Changing an antibody against a phage tail protein

A glycine sits in a helix near the end of the target chain, and having no side chain, it leaves the backbone there unusually open. The target is a phage tail protein from the Klebsiella/Raoultella group, possibly a single domain of it, and the binder is an antibody Fv.

Target sequence: MSFTIKKKVTPIKVYHTLQGAAIAGDSEEISVVYEVTSILSLSDLVGVAEYTVTPEGAAMSGRGELPFVYSGTGNPLEEAEKELKEGLL

Starting antibody: VH: QVQLQQSGPGLVKPSQTLSLTCAISGDSIISSSRYWNWIRQSPSRGLEWLGRIHYRFSGLNDYALSVKSRITINPDTSKNQFSLQLNSVTPEDTAVYYCARSHRFGGSYFDIWGQGTLVTVSS VL: DIQMTQSPSSLSASVGDRVTITCRASQTIFDDLAWYQQKPGKAPKLLIYAANNLQSGVPSRFSGSGSGTDFTLTISSLQPEDFATYYCQQGDRGRTFGQGTKVEIK

Modelled complex:
């Protein structure tokens, strides 16, 4: 289960073979896919979810962890996704 | 419409504890996607972030190194409020204090501010 | 801490002028940069977040640009209500503010 948000970002170009030298890129508006991928822990109505953040065309996704409140019933992945989506609004 | 309303005394004696409260309306302190912050402003130091809390997950709390040993920020979920306590104040702690809202995602910025409280530390 | 240096410290301009304020970080903050406006006796007001995102309710004459260490706030056509002090703030590591730029209307 995932959702998509358009974001305005200003990337940095990083040149690994130039010892990590970097320059500012141009401003972009991109679609970013967020997906809660797993529940890392769930105890006492507190969960920690893992999620990915994938800009369109990305070779690799970003990853994060989300502490969230669980209702005690139903699918914790769906509840984590709801919290993540509400936090980005 | 979200509003942050501050309260607390404007005069504190040196070595005592500065204590302020920020009441939240139009939003909820138990919103899991928010951070609740304190920031101060003085002529000598300018704007200075002091710290932030999450109402539930204390591992997400963070404090400025300059005040970390003296600062406490607490939620009061029953009153939809959060507080600042700064121990052992000196005249250098004289400033206008602001509470402010920030977000867990999308960068660290403060989109809603309280009205400000001038706190003077003086004998 | 990451130091934020604004230029200029103050400026005077006429209504209708294009005004540019710069902010430089002591090390890369990527695009985690916000701009605030503060009028005397008031709290700061968020204008721009994440370098170039206009906050809801802020006039479109305000814009932000930059990433890495060098950032710019631009007011395309200065209005009388834009008389204020402007601050940048990084959010990448800690939260540090620039010293401010006072904009005065001639």
């Amino acid at each position: 289960m995932s959702f998509t948000i358009k974001k305005k970002v200003t990337p940095i170009k990083v040149y690994h073979t130039l010892q990590g030298a970097a320059i500012a890129g141009d401003s972009e508006e991109i679609s970013v896919v967020y997906e809660v991928t797993s529940i890392l822990s769930l105890s006492d109505l507190v969960g920690v979810a893992e999620y990915t953040v994938t800009p369109e065309g990305a070779a690799m996704s970003g990853r994060g962890e989300l502490p969230f409140v669980y209702s005690g019933t139903g699918n914790p992945l769906e509840e984590a996704e709801k919290e993540l989506k509400e936090g980005l609004l | 419409q979200v509003q942050l309303q501050q309260s607390g005394p404007g005069l504190v004696k040196p070595s005592q504890t500065l204590s302020l409260t920020c009441a939240i309306s139009g939003d909820s302190i138990i919103s899991s996607s928010r951070y609740w912050n304190w920031i101060r402003q003085s002529p000598s130091r300018g704007l200075e972030w002091l710290g932030r809390i999450h109402y539930r997950f204390s591992g997400l709390n963070d404090y400025a190194l300059s005040v970390k040993s003296r600062i406490t920020i607490n939620p009061d979920t029953s009153k939809n409020q959060f507080s600042l306590q700064l121990n052992s104040v000196t005249p250098e702690d004289t400033a206008v204090y602001y509470c402010a809202r920030s977000h867990r995602f999308g960068g660290s910025y403060f989109d809603i501010w309280g009205q400000g409280t001038l706190v003077t530390v003086s004998s | 801490d990451i130091q934020m240096t604004q230029s200029p410290s103050s400026l005077s301009a006429s209504v209708g002028d294009r005004v540019t304020i710069t902010c430089r970080a002591s090390q890369t903050i990527f695009d985690d940069l916000a701009w605030y406006q503060q009028k005397p006796g008031k709290a700061p007001k968020l204008l721009i977040y994440a370098a170039n995102n206009l906050q809801s309710g802020v006039p479109s004459r305000f814009s932000g640009s930059g990433s890495g260490t060098d950032f710019t706030l631009t007011i395309s056509s200065l209005q009388p209500e834009d008389f204020a002090t402007y601050y940048c703030q990084q959010g990448d590591r800690g939260r540090t503010f620039g010293q401010g730029t006072k904009v005065e209307i001639k």

H: marks heavy-chain residues, L: marks light-chain residues, and those without a prefix belong to the target. Numbering runs sequentially along each chain and follows no antibody scheme. All structures and effects here come from a computational model, and real binding may differ.

At the start, the heavy chain meets the helix carrying that glycine, Gly87, and the strand from Leu66 to Val69. The light chain lies along the stretch from Lys8 to Ile12.

1. What happens when H:S32K and H:R56K put lysines into CDR-H1 and CDR-H2? H:Ser32 hydrogen-bonds to Glu83, and H:Arg56 rests against Val69. The pair is predicted to destabilize the complex relative to the starting design. The model cannot place the variant reliably, so contacts offer no explanation, and neither change can be singled out.

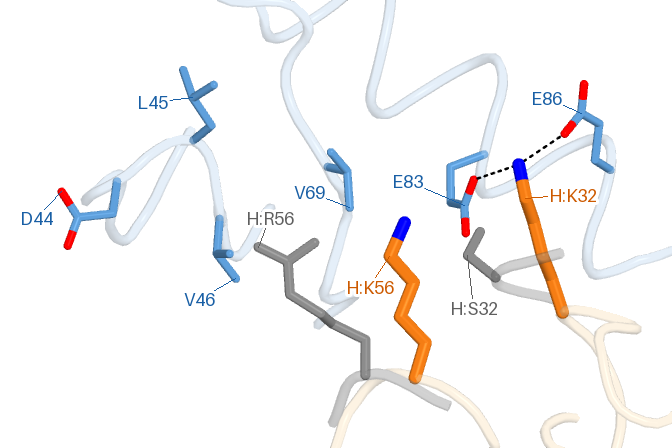
H:S32K and H:R56K near Val46, Val69, Glu83 and Glu86, with old side chains gray, new ones orange and target residues blue. Dashes in these pictures mark polar contacts in a single prediction; the text goes by what most predictions agree on, which may be fewer bonds.

2. How does L:N52S fare in CDR-L2? L:Asn52 hydrogen-bonds to Thr10 and Ser27, and through its backbone to Lys8. The change is predicted to boost binding and is carried forward. Serine keeps those bonds, while L:Asp31 now also packs against Thr10. The shorter polar side chain may let the light chain settle closer.

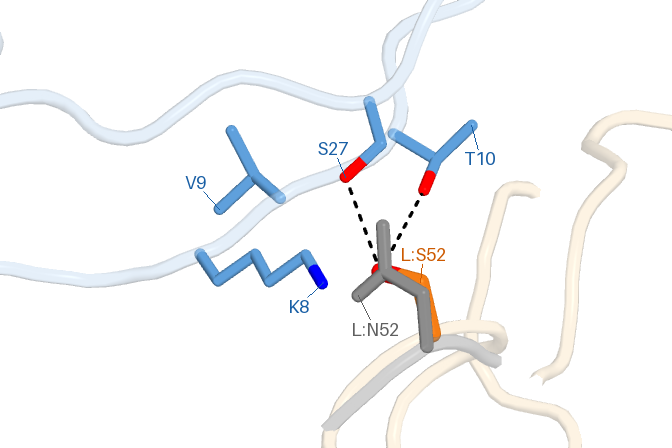
L:N52S with Lys8, Val9, Thr10 and Ser27.

3. What comes of pairing H:S33N with L:F30L? H:Ser33 in CDR-H1 lies against Gly87, and L:Phe30 in CDR-L1 only grazes Ile12. Together they are predicted to diminish binding sharply, and no dependable arrangement of the complex emerges. Asparagine may be too bulky so near the helix, though the loss of the light-chain ring could also be responsible.

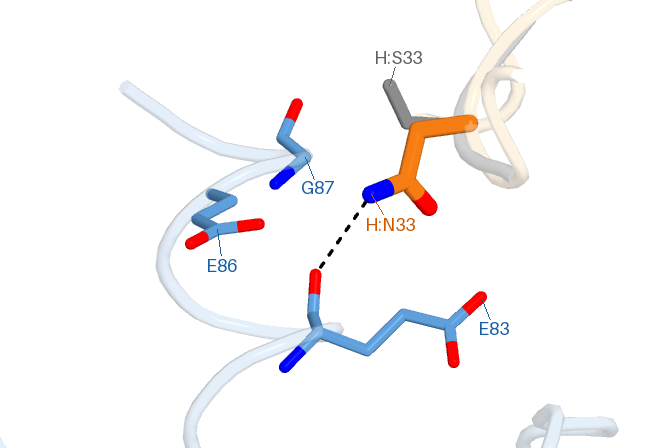
H:S33N beside Glu83, Glu86 and Gly87.

4. What does H:F57V do in CDR-H2? The ring of H:Phe57 covers Val46, Pro67 and Phe68. Valine here is predicted to destabilize the complex. It reaches only Val46, and H:Ser33 loses its contact with Gly87, although H:Arg56 gains a hydrogen bond to the Asp44 backbone. Valine is probably too short to span this hydrophobic patch.

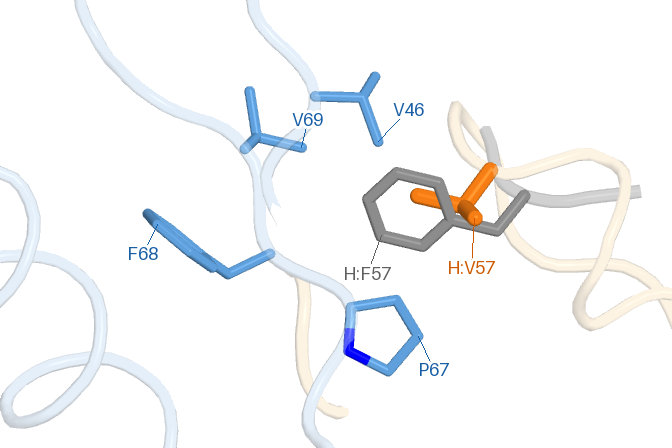
H:F57V with Val46, Pro67, Phe68 and Val69.

5. How do H:S33A, H:F105Y and H:G106R act together? H:Ser33 touches Gly87, while in CDR-H3, H:Phe105 nestles among Leu66, Leu84, Gly87 and Leu88, and H:Gly106 brushes Lys7. The combination is predicted to diminish binding greatly, and its position on the target is uncertain. A hydroxyl among leucines or an arginine near Lys7 could each be costly, but this variant cannot separate the causes.

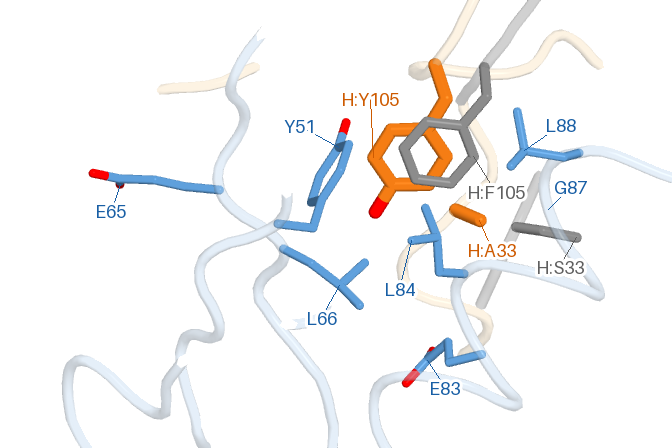
H:F105Y and H:S33A with Leu66, Glu83, Leu84, Gly87 and Leu88.

6. What follows from H:S33G, H:D111E and L:Q55E? H:Ser33 sits against Gly87, whereas H:Asp111 in CDR-H3 and L:Gln55 in CDR-L2 have no lasting contact with the target. The set is predicted to stabilize the complex, and all three changes are kept.

The glycine only skims Glu86 and Gly87, and neither glutamate engages the target. However, H:Arg34 now hydrogen-bonds to the Glu86 backbone, and H:His103 packs against Leu89 and bonds to its backbone, while L:Ser52 loses its bond to Thr10. Removing a side chain may let the heavy chain approach the helix, though the credit belongs to the set.

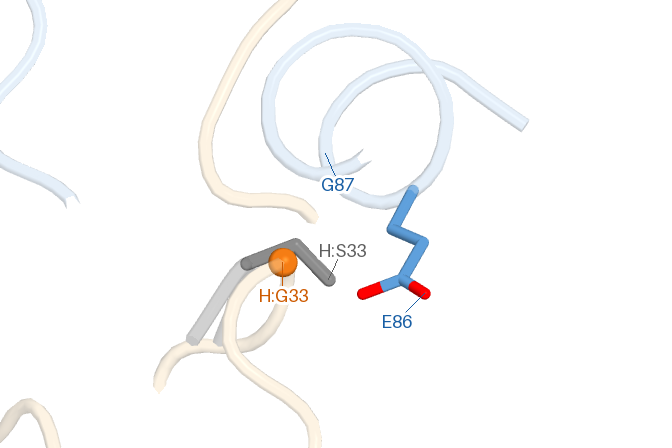
H:S33G beside Glu86 and Gly87.

7. What is the effect of H:H103K with L:A50D? H:His103 in CDR-H3 has the packing and backbone bond with Leu89 just described, and L:Ala50 in CDR-L2 hardly reaches Lys8. This variant is predicted to boost binding and becomes the best design so far. The lysine gives up the hydrogen bond but lies along both Leu88 and Leu89, and the aspartate forms a salt bridge with Lys7. The gain could come from lysine's long hydrocarbon stem, the new charge pair, or both.

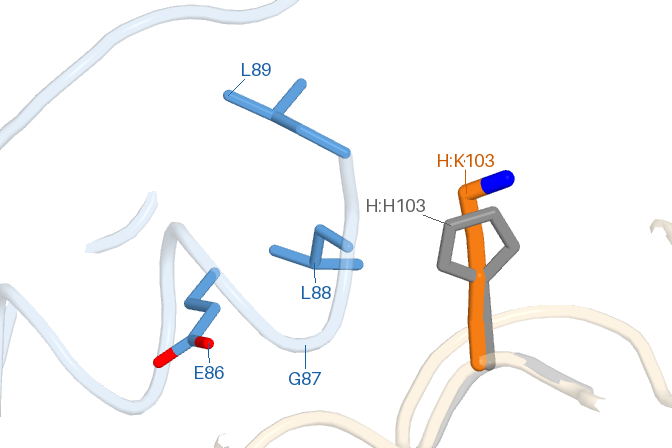
H:H103K with Glu86, Gly87, Leu88 and Leu89.

8. How does H:F57V behave in this updated background? H:Phe57 now contacts Val69 as well as Val46, Pro67 and Phe68. This time the change is predicted to destabilize the complex severely, and the model finds no trustworthy placement. Valine does poorly in both backgrounds, which supports the idea that this patch needs a longer side chain.

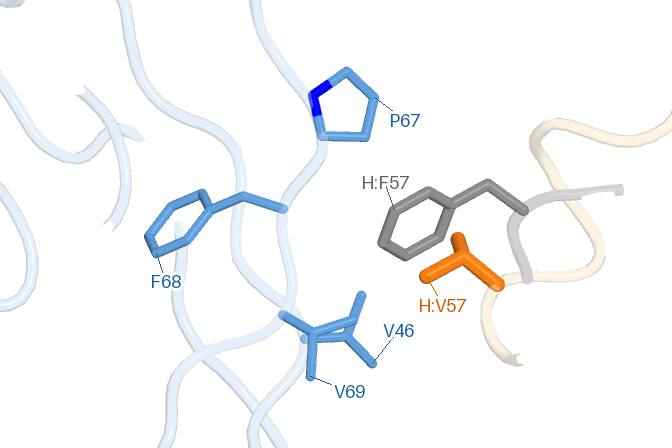
H:F57V near Val46, Pro67, Phe68 and Val69.

9. What about two leucines, H:F57L and L:D50L? H:Phe57 spans the patch from Val46 to Val69, and L:Asp50 pairs with Lys7. Predicted binding is about the same, so the best design so far stays.

H:Leu57 keeps all of the ring's partners, suggesting that reach matters more than aromaticity. L:Leu50 loses the salt bridge and merely grazes Lys8. Elsewhere, H:Ser32 touches Glu86 and drops its bond to Glu83, the H:Gly33 backbone bonds to Glu83 instead, and H:Lys103 leaves Leu88. The salt bridge may be dispensable, or gains and losses may cancel.

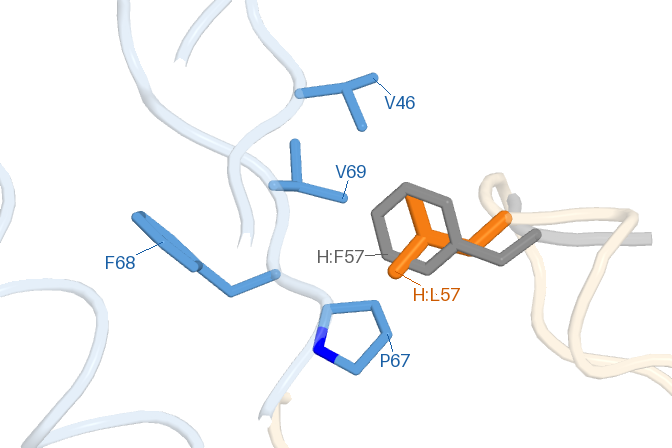
H:F57L with Val46, Pro67, Phe68 and Val69.

10. What does H:R104F do in CDR-H3? H:Arg104 hydrogen-bonds to the Pro67 backbone, forms a salt bridge with Glu83, and makes a backbone-to-backbone bond with Gly87. The swap is predicted to diminish binding greatly. Phenylalanine only rests against Pro67, and other contacts go too: H:Arg34 with Glu86, H:Phe57 with Val69, and H:Lys103 with Leu88. Arginine seems to tie strand and helix together through polar bonds that a hydrocarbon ring cannot supply.

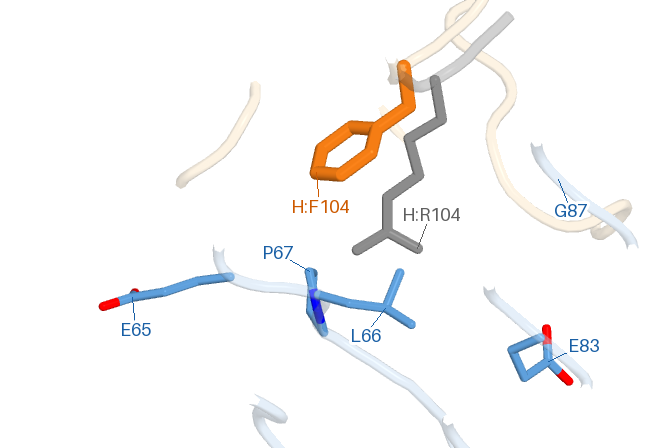
H:R104F with Leu66, Pro67, Glu83 and Gly87.

11. And H:F105R, one position along? H:Phe105 sits among Leu66, Leu84, Gly87 and Leu88, with its backbone bonded to that of Gly87. Arginine is predicted to destabilize the complex severely, leaving no reliable picture of the interface. The likely reason is the cost of burying a charge among leucines.

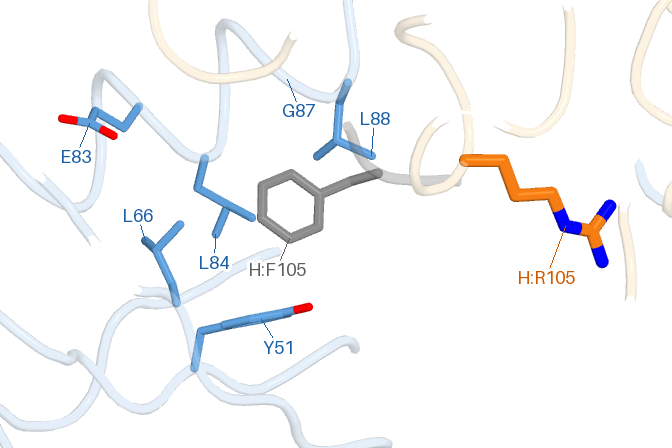
H:F105R, overlaid on the earlier design's pose, with Tyr51, Leu66, Leu84, Gly87 and Leu88.

12. What results from H:F105Y together with L:D31L? H:Phe105 occupies the leucine-lined pocket, and L:Asp31 in CDR-L1 packs against Thr10 and hydrogen-bonds to its backbone. The pair is predicted to diminish binding sharply.

The antibody shifts on the target. Tyrosine keeps Leu84, Gly87 and Leu88 but loses Leu66 and the backbone bond, while L:Leu31 touches Thr10 and Ile12 without a hydrogen bond. H:Phe57 trades Val46 for Glu83, and H:Arg34 releases Glu86. An ill-suited hydroxyl or the missing aspartate could each account for the result.

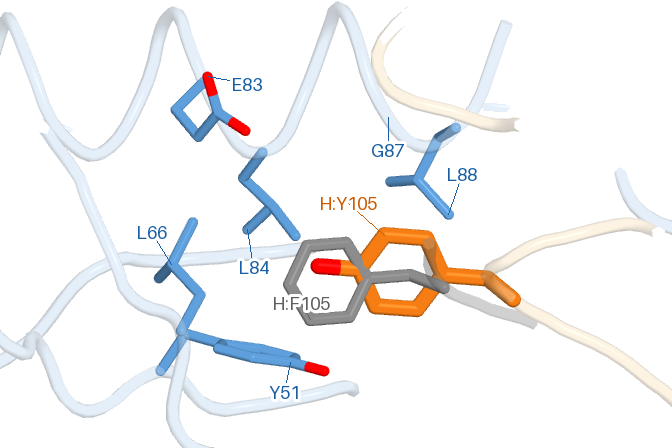
H:F105Y with Tyr51, Leu66, Leu84, Gly87 and Leu88.

13. How does L:D31S fare on its own? It replaces the aspartate that packs and bonds at Thr10 with a smaller, neutral polar residue. This too is predicted to destabilize the complex greatly. Serine scarcely touches Thr10, and the framework residue L:Ser67 loses its hydrogen bond to the Pro11 backbone. The aspartate appears to hold this edge of the light chain in place, so the previous outcome cannot be pinned on tyrosine.

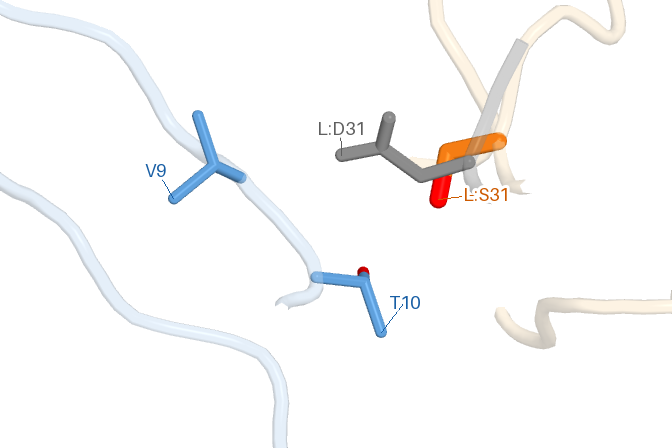
L:D31S beside Val9 and Thr10.

14. What happens with H:R56V, H:F105L and H:G106V combined? H:Arg56 lightly touches Val46 and Val69, H:Phe105 fills the pocket by Gly87, and H:Gly106 brushes Leu88. The trio is predicted to diminish binding severely. With no settled placement, contacts cannot show which change is responsible. One possibility is that the loop needs the flexibility or small size of H:Gly106.

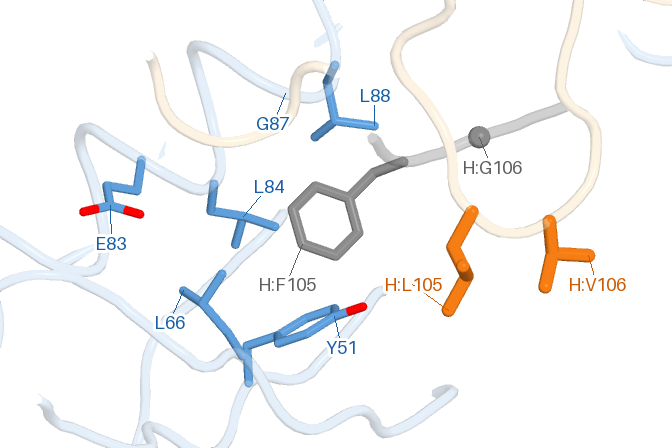
H:F105L and H:G106V, overlaid on the earlier design's pose, with Leu66, Leu84, Gly87 and Leu88.

15. What does H:F105L do alone? The original ring contacts Leu66, Leu84, Gly87 and Leu88, and the backbone bonds to Gly87. Leucine is predicted to stabilize the complex and is carried forward.

It retains the helix contacts and the backbone bond but loses Leu66, and H:Arg34 lets go of Glu86. These losses do not explain the gain, though a smaller, flexible hydrophobic group may fit the helix more comfortably. The previous variant's trouble therefore probably involves one or both valines.

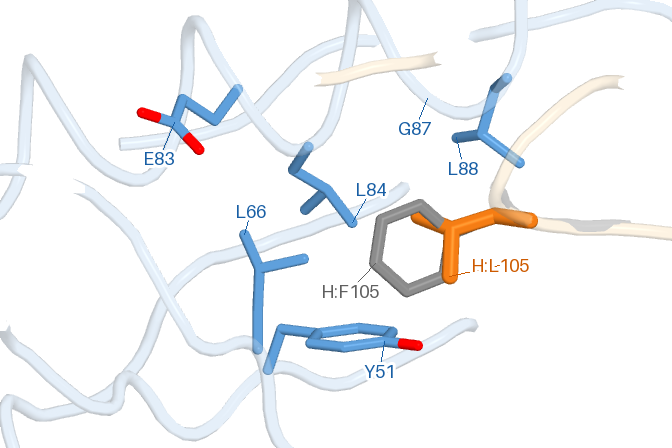
H:F105L with Leu66, Leu84, Gly87 and Leu88.

16. What comes of H:Y55F with H:R104S? H:Tyr55 in CDR-H2 just reaches Val69, while H:Arg104 links the Pro67 backbone and Glu83. The variant is predicted to destabilize the complex greatly.

H:Phe55 grazes Val69 as tyrosine did, but serine loses arginine's bonds and only skims Gly87. New packing of H:Ser32 against Glu86, H:Leu60 against Pro67 and H:Leu105 against Leu66 does not compensate, and L:Asp31 stops packing against Thr10. Given the result with H:R104F, losing arginine is the likelier cause.

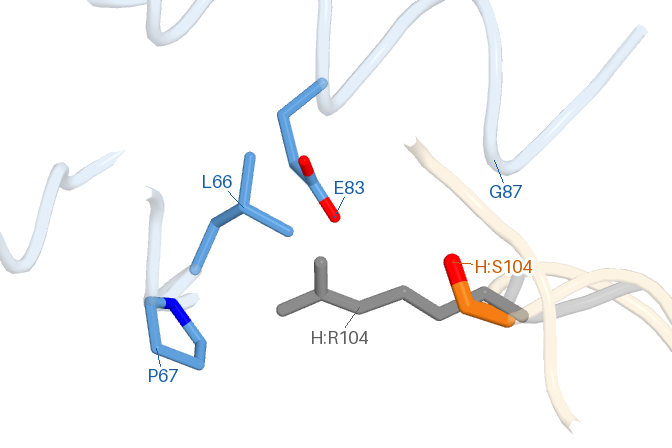
H:R104S with Leu66, Pro67, Glu83 and Gly87.

17. How does H:K103R compare? H:Lys103 lies along Leu88 and Leu89. The change is predicted to leave binding essentially unchanged, and lysine stays. Arginine still packs against Leu89 but exchanges packing at Leu88 for a hydrogen bond to its backbone. Either long, positive side chain seems to suit this end of the target.

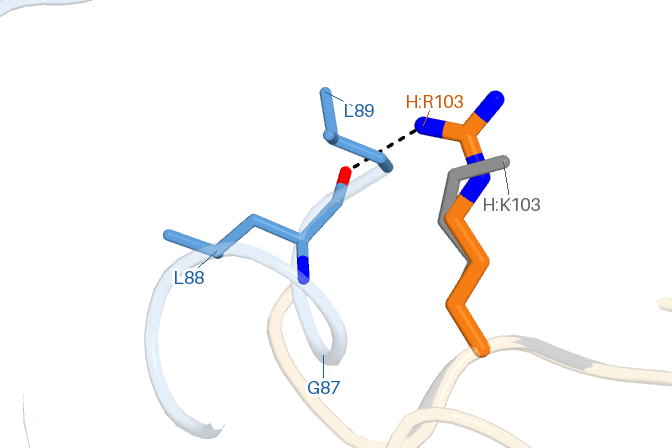
H:K103R with Gly87, Leu88 and Leu89.

The best design overall is variant 15, which carries H:S33G, H:H103K, H:F105L, H:D111E, L:A50D, L:N52S and L:Q55E. It is predicted to bind far better than the starting antibody, and its interface is modelled with confidence.

Final antibody: VH: QVQLQQSGPGLVKPSQTLSLTCAISGDSIISSGRYWNWIRQSPSRGLEWLGRIHYRFSGLNDYALSVKSRITINPDTSKNQFSLQLNSVTPEDTAVYYCARSKRLGGSYFEIWGQGTLVTVSS VL: DIQMTQSPSSLSASVGDRVTITCRASQTIFDDLAWYQQKPGKAPKLLIYDASNLESGVPSRFSGSGSGTDFTLTISSLQPEDFATYYCQQGDRGRTFGQGTKVEIK

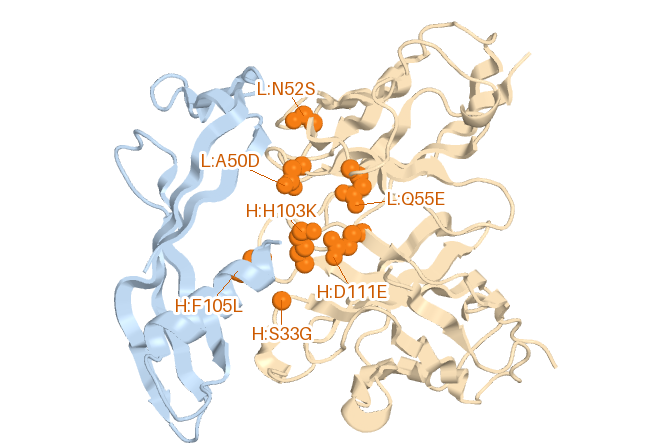
The whole final complex, with the target pale blue, the binder pale orange and side chains that differ from the start shown as orange spheres.

What does this target want from a binder? The predictions favor a CDR-H3 that fits closely against the helix around Gly87. They favor arginine at H:104, bridging Glu83 and the Pro67 backbone, and a hydrophobic residue at H:105, where leucine does best among those tried. Lysine or arginine suits H:103, beside Leu88 and Leu89. At H:57, phenylalanine, or apparently leucine, has the reach to cover Val46, Pro67 and Phe68.

On the light chain, the predictions favor aspartate at L:31, bonded to the Thr10 backbone, and serine over asparagine at L:52. Aspartate at L:50 and glycine at H:33 belong to favorable combinations, but neither is tested alone.

The changes to avoid, by these predictions, are valine at H:57, replacing the arginine at H:104, a charge at H:105 and giving up the aspartate at L:31. Tyrosine at H:105 and larger residues at H:33 or H:106 are also suspect, although they appear only alongside other changes.